# Side-chain changes in a minibinder against a Roseibium alexandrii helix-turn-helix protein

The target was a helix-turn-helix protein from Roseibium alexandrii.

Target sequence: MASSPQHKRDADYTKRKRQEAGRYVRRLRIENDLTQVKLAEAVGIKYYTFITQIESGKGRVPPEGLRDWAIALKVDPVEFAWNMLSFYDPETYDVLKIDRLSKKERVNATGRKEE

Starting minibinder sequence: PPPPLSPEAMPEYFDLAFRLAAADDDDDEDVEEEEEAVLAVHDSNSEATLRRYFRRFLEANGLAKVDEEDFDMYFQNYKDAIRKIRRRLRRRRA

All structures and binding effects described here came from computation, not from measurement.

## Round 1: A64L and R83A

With A64L and R83A, the binder outperformed the starting design in silico. Loop position 64 only grazed target E64, whether as alanine or leucine, and position 83 in helix 4 had no lasting contact in either form. The contacts therefore did not explain the gain. Both changes were carried forward into the baseline.

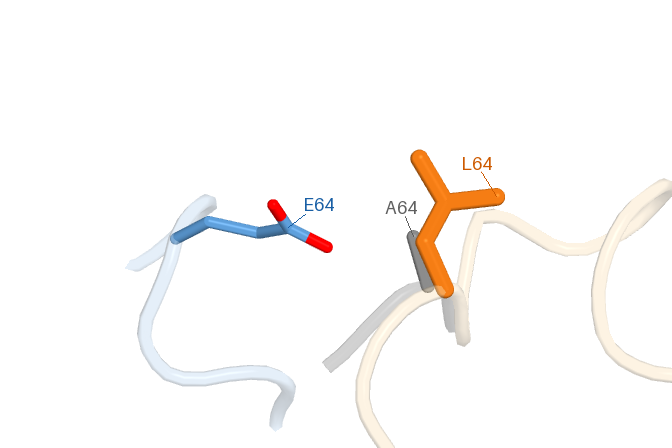
A64L beside target E64, with the old side chain in gray, the new one in orange and the target in blue. The close-ups each come from a single predicted structure, whose polar contacts are dashed; the description keeps to bonds found in a majority of the models.

## Round 2: R19H and N61R

Predicted affinity fell sharply with R19H and N61R. In the baseline, R19 of helix 1 lay against target Y48 and T49, while N61 of helix 3 touched target I45, Y47 and F50 and hydrogen-bonded to the backbone of K46 and Y47. The variant could not be placed reliably. Arginine may have been too long for this pocket, although R19H could also have contributed.

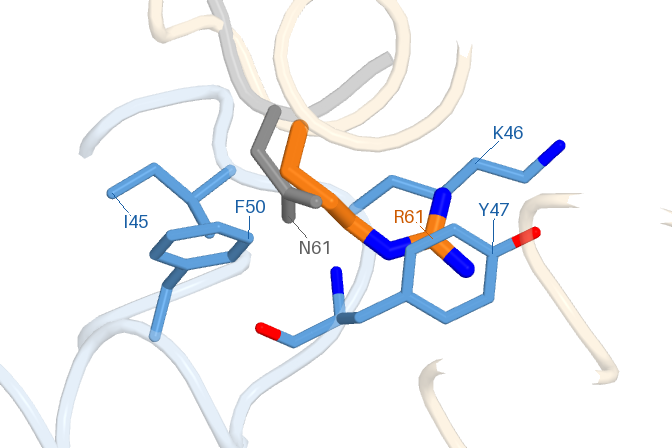
N61R, overlaid on the baseline pose, with target I45, K46, Y47 and F50.

## Round 3: P11I and N61M

The pair P11I and N61M was strongly disfavored by the calculation. Methionine still met target Y47 and F50, but lost I45 and the backbone hydrogen bonds that asparagine had made. In helix 1, I11 only brushed target Y47, where proline had rested. Binder D15 also lost its hydrogen bond to target T49, and binder R19 left Y48, suggesting that the changes had unsettled this helix.

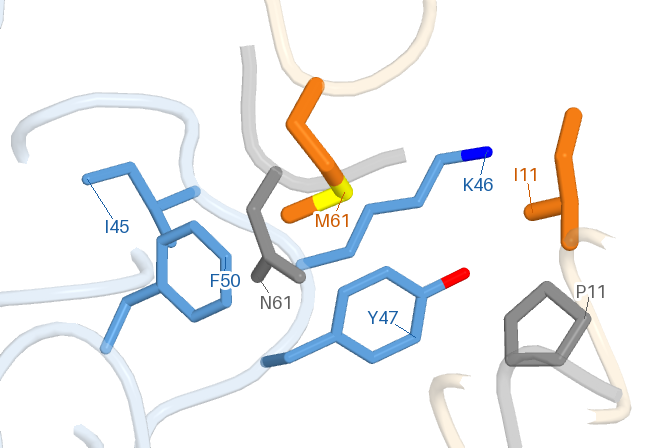
N61M and P11I with target I45, K46, Y47 and F50.

## Round 4: E12W and F18Q

The modelled interaction got weaker with E12W and F18Q, both in helix 1. Despite its size, tryptophan made less contact with target Y47 than glutamate had. Glutamine at 18 kept target T49 but lost Q53. Binder R19 parted from target Y48, and a new contact between binder D70 and target R60 apparently did not compensate.

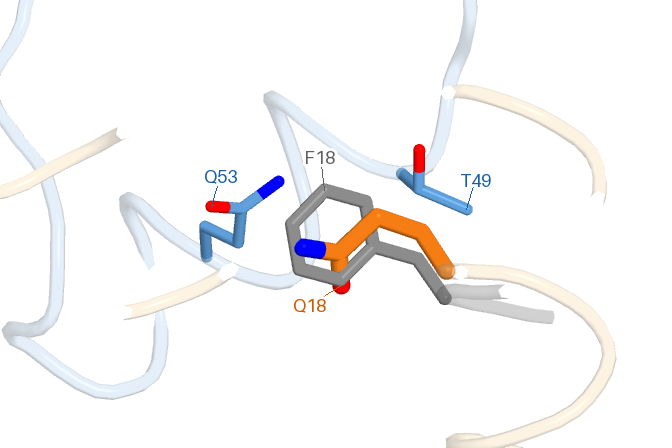
F18Q with target T49 and Q53.

## Round 5: G62Y and N77L

Together, G62Y and N77L were expected to reduce affinity greatly. Loop residue G62 had scarcely reached target E64, but N77 in helix 4 had hydrogen-bonded to target Q53 and the K58 backbone. No dependable arrangement emerged for the variant. Leucine's side chain cannot make those bonds, a plausible cause, though replacing a flexible glycine may also have strained the loop.

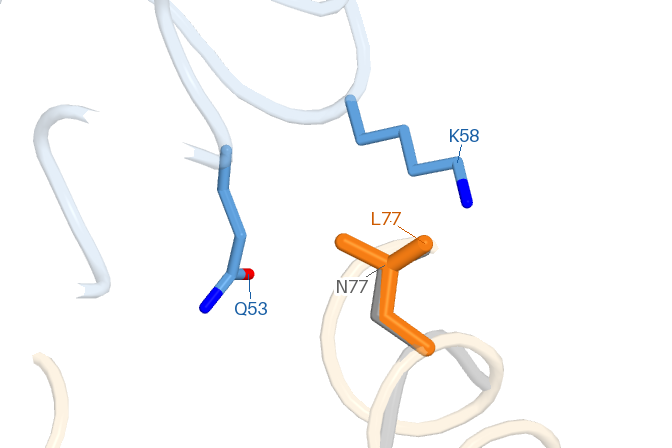
N77L, superimposed on the baseline pose, with target Q53 and K58.

## Round 6: R19E and N61S

R19E with N61S left predicted affinity about level, and the baseline was retained. Glutamate largely gave up arginine's contacts with target Y48 and T49. Serine stayed against target Y47 and F50 and bonded to K46 backbone to backbone, while binder K65 and D70 picked up target E64 and R60, respectively. Neither original side chain seemed indispensable, at least in this combination.

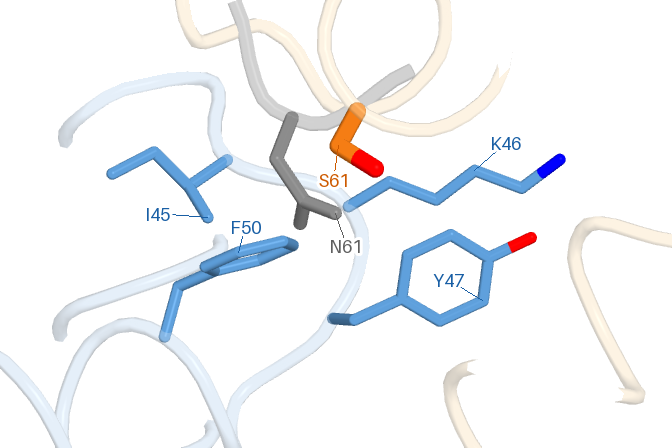
N61S with target I45, K46, Y47 and F50.

## Round 7: Y74W

The calculation was essentially indifferent to Y74W, which was not adopted. This helix 4 tyrosine had rested on target F50 and G59 and hydrogen-bonded to the R60 backbone. Tryptophan lost that bond but extended to target Q53 and I54. Its broader surface may have offset both this loss and others, including the salt bridge from binder D70 to target R18.

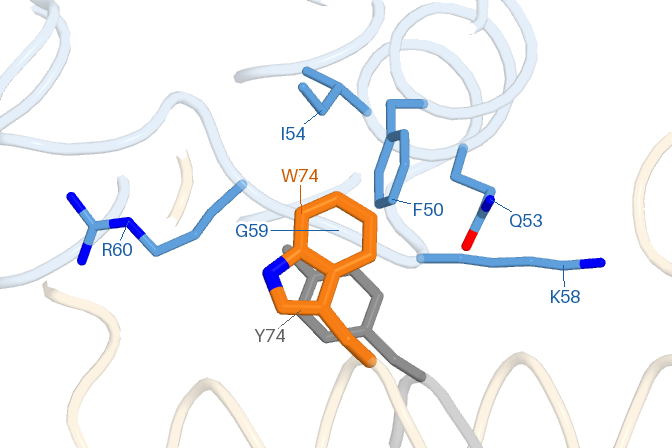
Y74W with target F50, Q53, I54, K58, G59 and R60.

## Round 8: F57G

F57G made little difference to the modelled interaction and was not kept. Removing the ring from helix 3 ended its contacts with target Y47 and F50, and binder N61 shifted its packing from target Y47 to K46. The contacts did not reveal why so large a deletion cost so little.

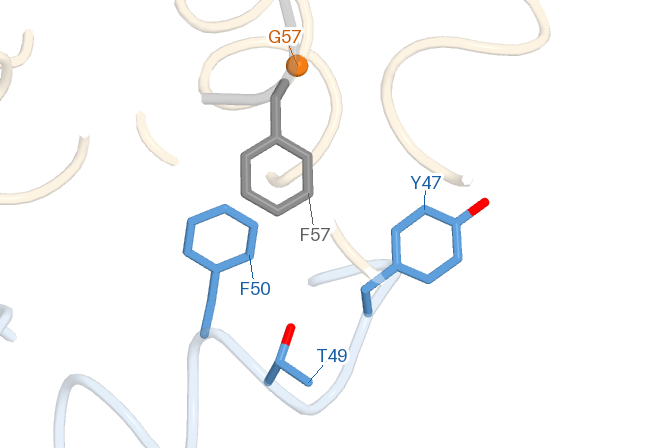
F57G with target Y47, T49 and F50.

## Round 9: D15T and N61L

A variant carrying D15T and N61L underperformed badly in silico. D15 in helix 1 had touched target Y47 and hydrogen-bonded to T49, and N61 had bonded to the target backbone. The new complex was too uncertain to interpret. Like arginine and methionine, leucine may have crowded position 61, but each of them came with a second change.

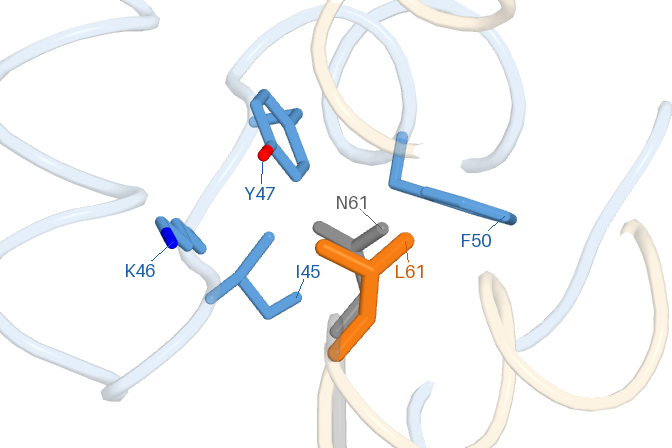
N61L, laid onto the baseline pose, with target I45, K46, Y47 and F50.

## Round 10: A60V

Predicted affinity fell with A60V. Both residues made only glancing contact with target K46 and Y47, so the interface offered no clear reason. Valine, being beta-branched, suits helices less well than alanine and may have sat poorly in this part of helix 3.

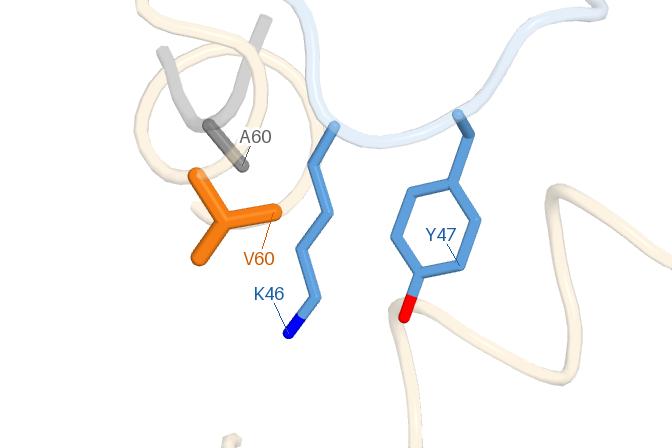
A60V with target K46 and Y47.

## Round 11: D15S

On its own, D15S made the modelled interaction much weaker. Serine remained against target Y47 but did not hydrogen-bond to T49, and binder N77 lost its packing against target K58. Aspartate's carboxylate probably reached a partner that the shorter serine could not, which may also help explain the result of round 9.

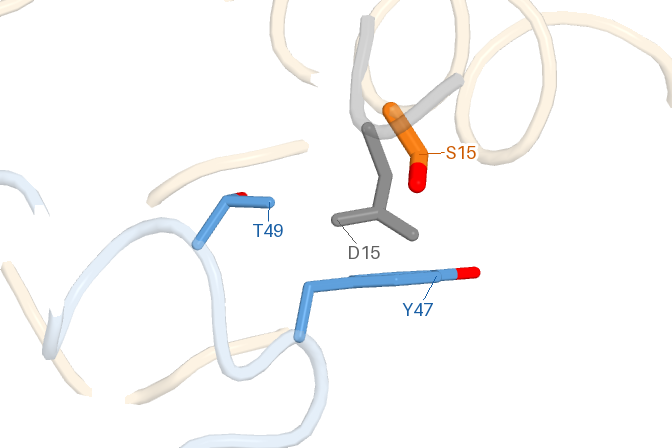
D15S with target Y47 and T49.

## Round 12: P11R

The calculation disfavored P11R. Arginine preserved the contact that proline had made with target Y47, but brought a positive charge close to target K46. Repulsion between these like charges was a likely source of the penalty.

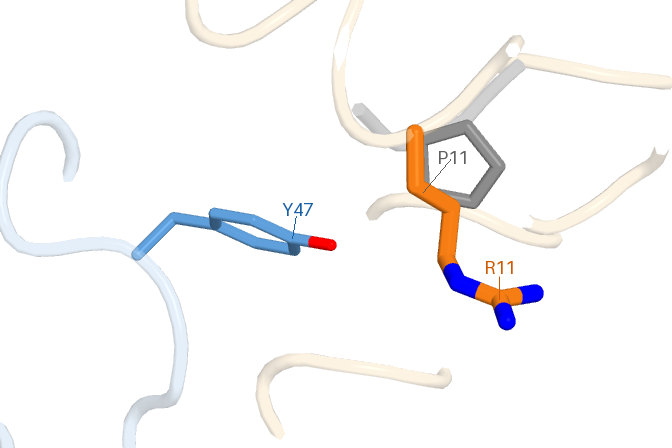
P11R with target Y47.

## Round 13: M73D

M73D was expected to reduce affinity substantially. From helix 4, methionine had spread across target R18, K58 and G59. Aspartate formed a salt bridge with R18 but no longer reached K58 or G59. The charge pair seemed a poor exchange for the coverage of a long, nonpolar side chain, even on this basic patch.

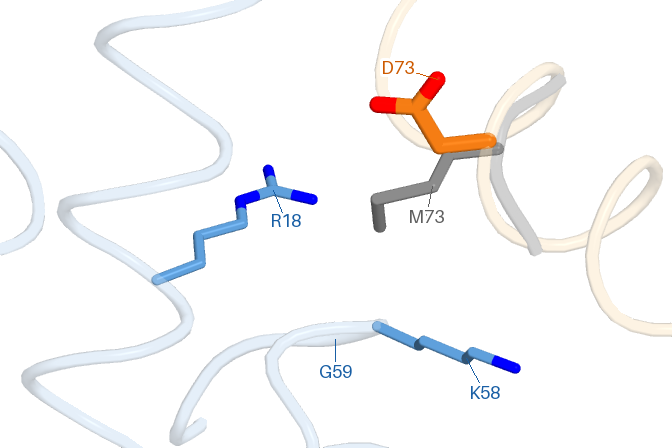
M73D with target R18, K58 and G59.

## Round 14: Y74F

With Y74F, predicted affinity dropped steeply. The ring still lay against target F50 and G59, but without the hydroxyl it could not bond to the R60 backbone. Tryptophan had lost the same bond at no evident cost, perhaps because it supplied extra packing that phenylalanine lacked.

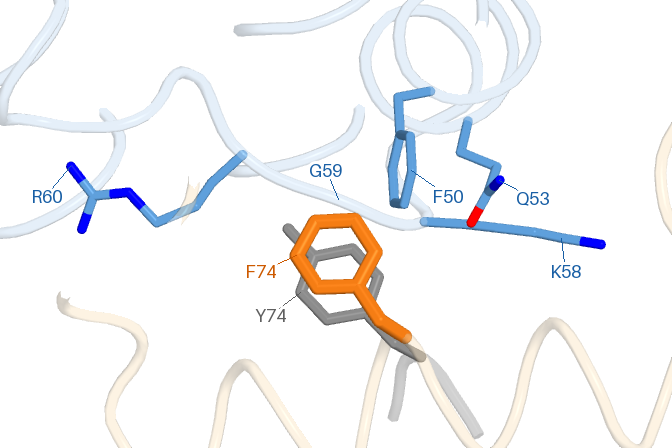
Y74F with target F50, Q53, K58, G59 and R60.

## Round 15: N77Y

N77Y underperformed the baseline by a wide margin in silico. Asparagine had bonded to both target Q53 and the K58 backbone, whereas the tyrosine variant had no trustworthy placement. Taken with round 5, this isolated change suggested that the site needed a compact amide for which larger, less polar groups could not substitute.

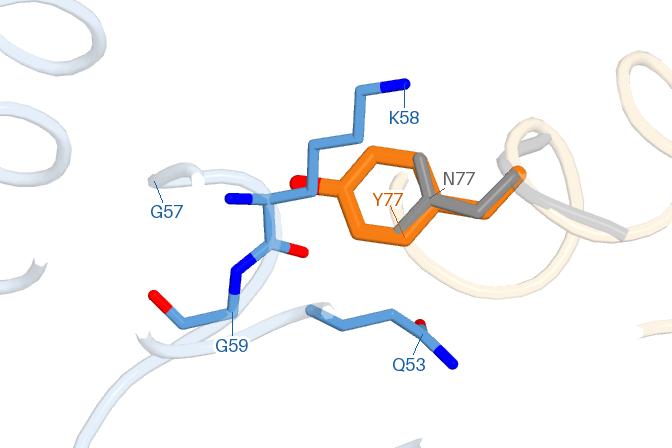
N77Y, overlaid on the baseline pose, with target Q53, G57, K58 and G59.

## Round 16: F18M and Y74F

Combining F18M with Y74F greatly weakened the modelled interaction. Methionine preserved the contacts with target T49 and Q53. F74 touched target F50, G59 and now Q53, but again lacked the bond to R60, and added contacts from binder K65 and D70 brought no rescue. Since Y74F alone had been very costly, little could be concluded about F18M.

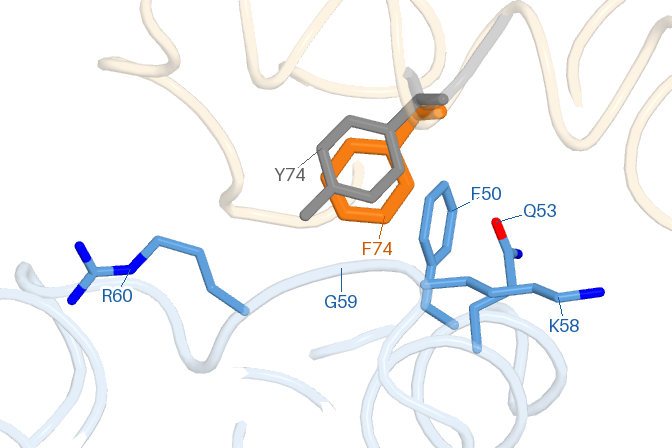
Y74F in the paired variant, with target F50, Q53, K58, G59 and R60.

## Round 17: F18V and A60D

Predicted affinity rose with F18V and A60D, and both entered the baseline. Valine kept target T49 but relinquished Q53, which binder Y74 now touched. D60 made no persistent contact, where alanine had skimmed target K46 and Y47. Binder K65 gained target E64, while binder N61 lost its packing against I45 and Y47. This mixed rearrangement did not clearly account for the gain or show which change produced it.

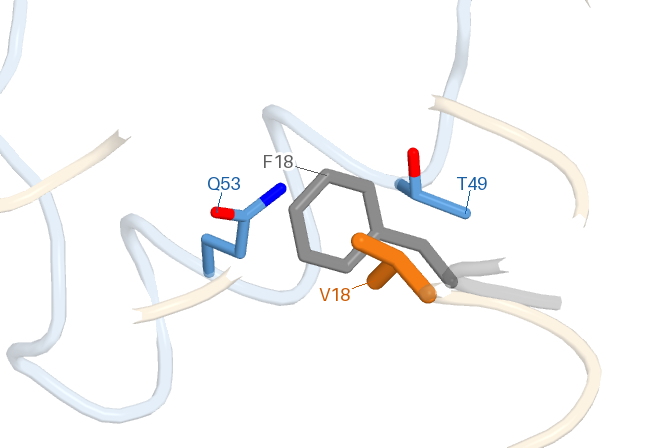
F18V with target T49 and Q53.

## Round 18: D70K

The charge reversal D70K was heavily disfavored by the calculation. In the baseline, this helix 4 aspartate formed a salt bridge with target R18 and lay against R60. The variant's position on the target was uncertain, but a lysine near those arginines would presumably have turned attraction into repulsion.

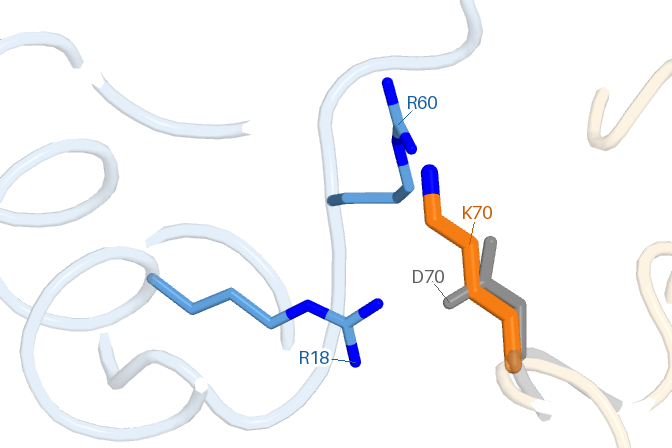
D70K, superimposed on the baseline pose, with target R18 and R60.

## Round 19: N61A

N61A was expected to enhance affinity and was kept. Asparagine had by now retained only its bond to the target K46 backbone and its packing against F50. Alanine bonded to K46 through its own backbone and nestled against both Y47 and F50. Binder D60 gained a salt bridge with target K46 and a hydrogen bond to Y47, and binder L63 reached I45, although binder P11 and Y74 lost Y47 and Q53, respectively. The smaller residue probably let its neighbors settle closer to the target.

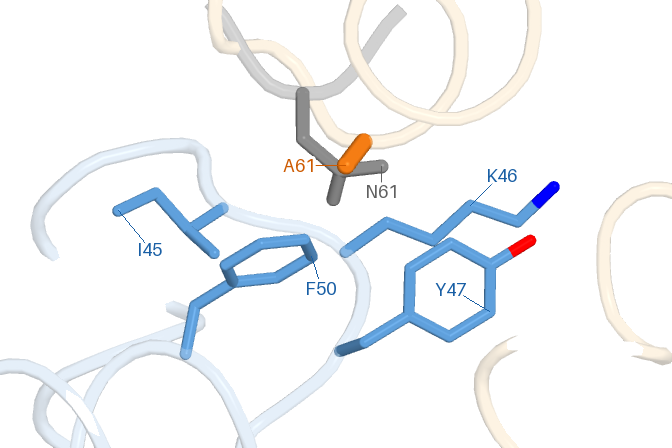
N61A with target I45, K46, Y47 and F50.

## The design combining F18V, A60D, N61A, A64L and R83A

The best design overall came from round 19. It far outperformed the starting design in silico, and its interface was predicted with confidence.

Final sequence: PPPPLSPEAMPEYFDLAVRLAAADDDDDEDVEEEEEAVLAVHDSNSEATLRRYFRRFLEDAGLLKVDEEDFDMYFQNYKDAIAKIRRRLRRRRA

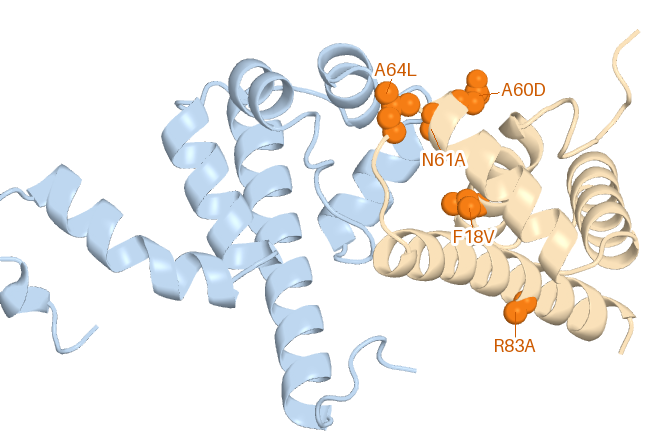
The whole final complex, with the target in pale blue, the binder in pale orange and side chains that differ from the start as orange spheres.

## What the predictions favored

On binder helix 4, the predictions favored an acid at 70 facing target R18, a long nonpolar side chain at 73 covering R18, K58 and G59, and asparagine at 77 bonding to Q53 and the K58 backbone. Position 74 called for tyrosine, with its bond to the target R60 backbone, or the broader ring of tryptophan.

Around target K46 to F50, they favored aspartate at binder position 15 to bond with T49, and a small residue at 61, where alanine allowed a neighboring D60 to engage K46 and Y47. Valine at 18 and aspartate at 60 were supported only as a pair, as were L64 and A83. Binder F57 and, in one combination, R19 could be replaced at little predicted cost.

The changes to avoid were those that removed hydrogen bonds without compensation, put positive charge at binder positions 11 or 70, traded the packing at 73 for a short acid, or placed valine at 60. Bulky residues were also disfavored at 77 and probably at 61, where they were seen only alongside other changes.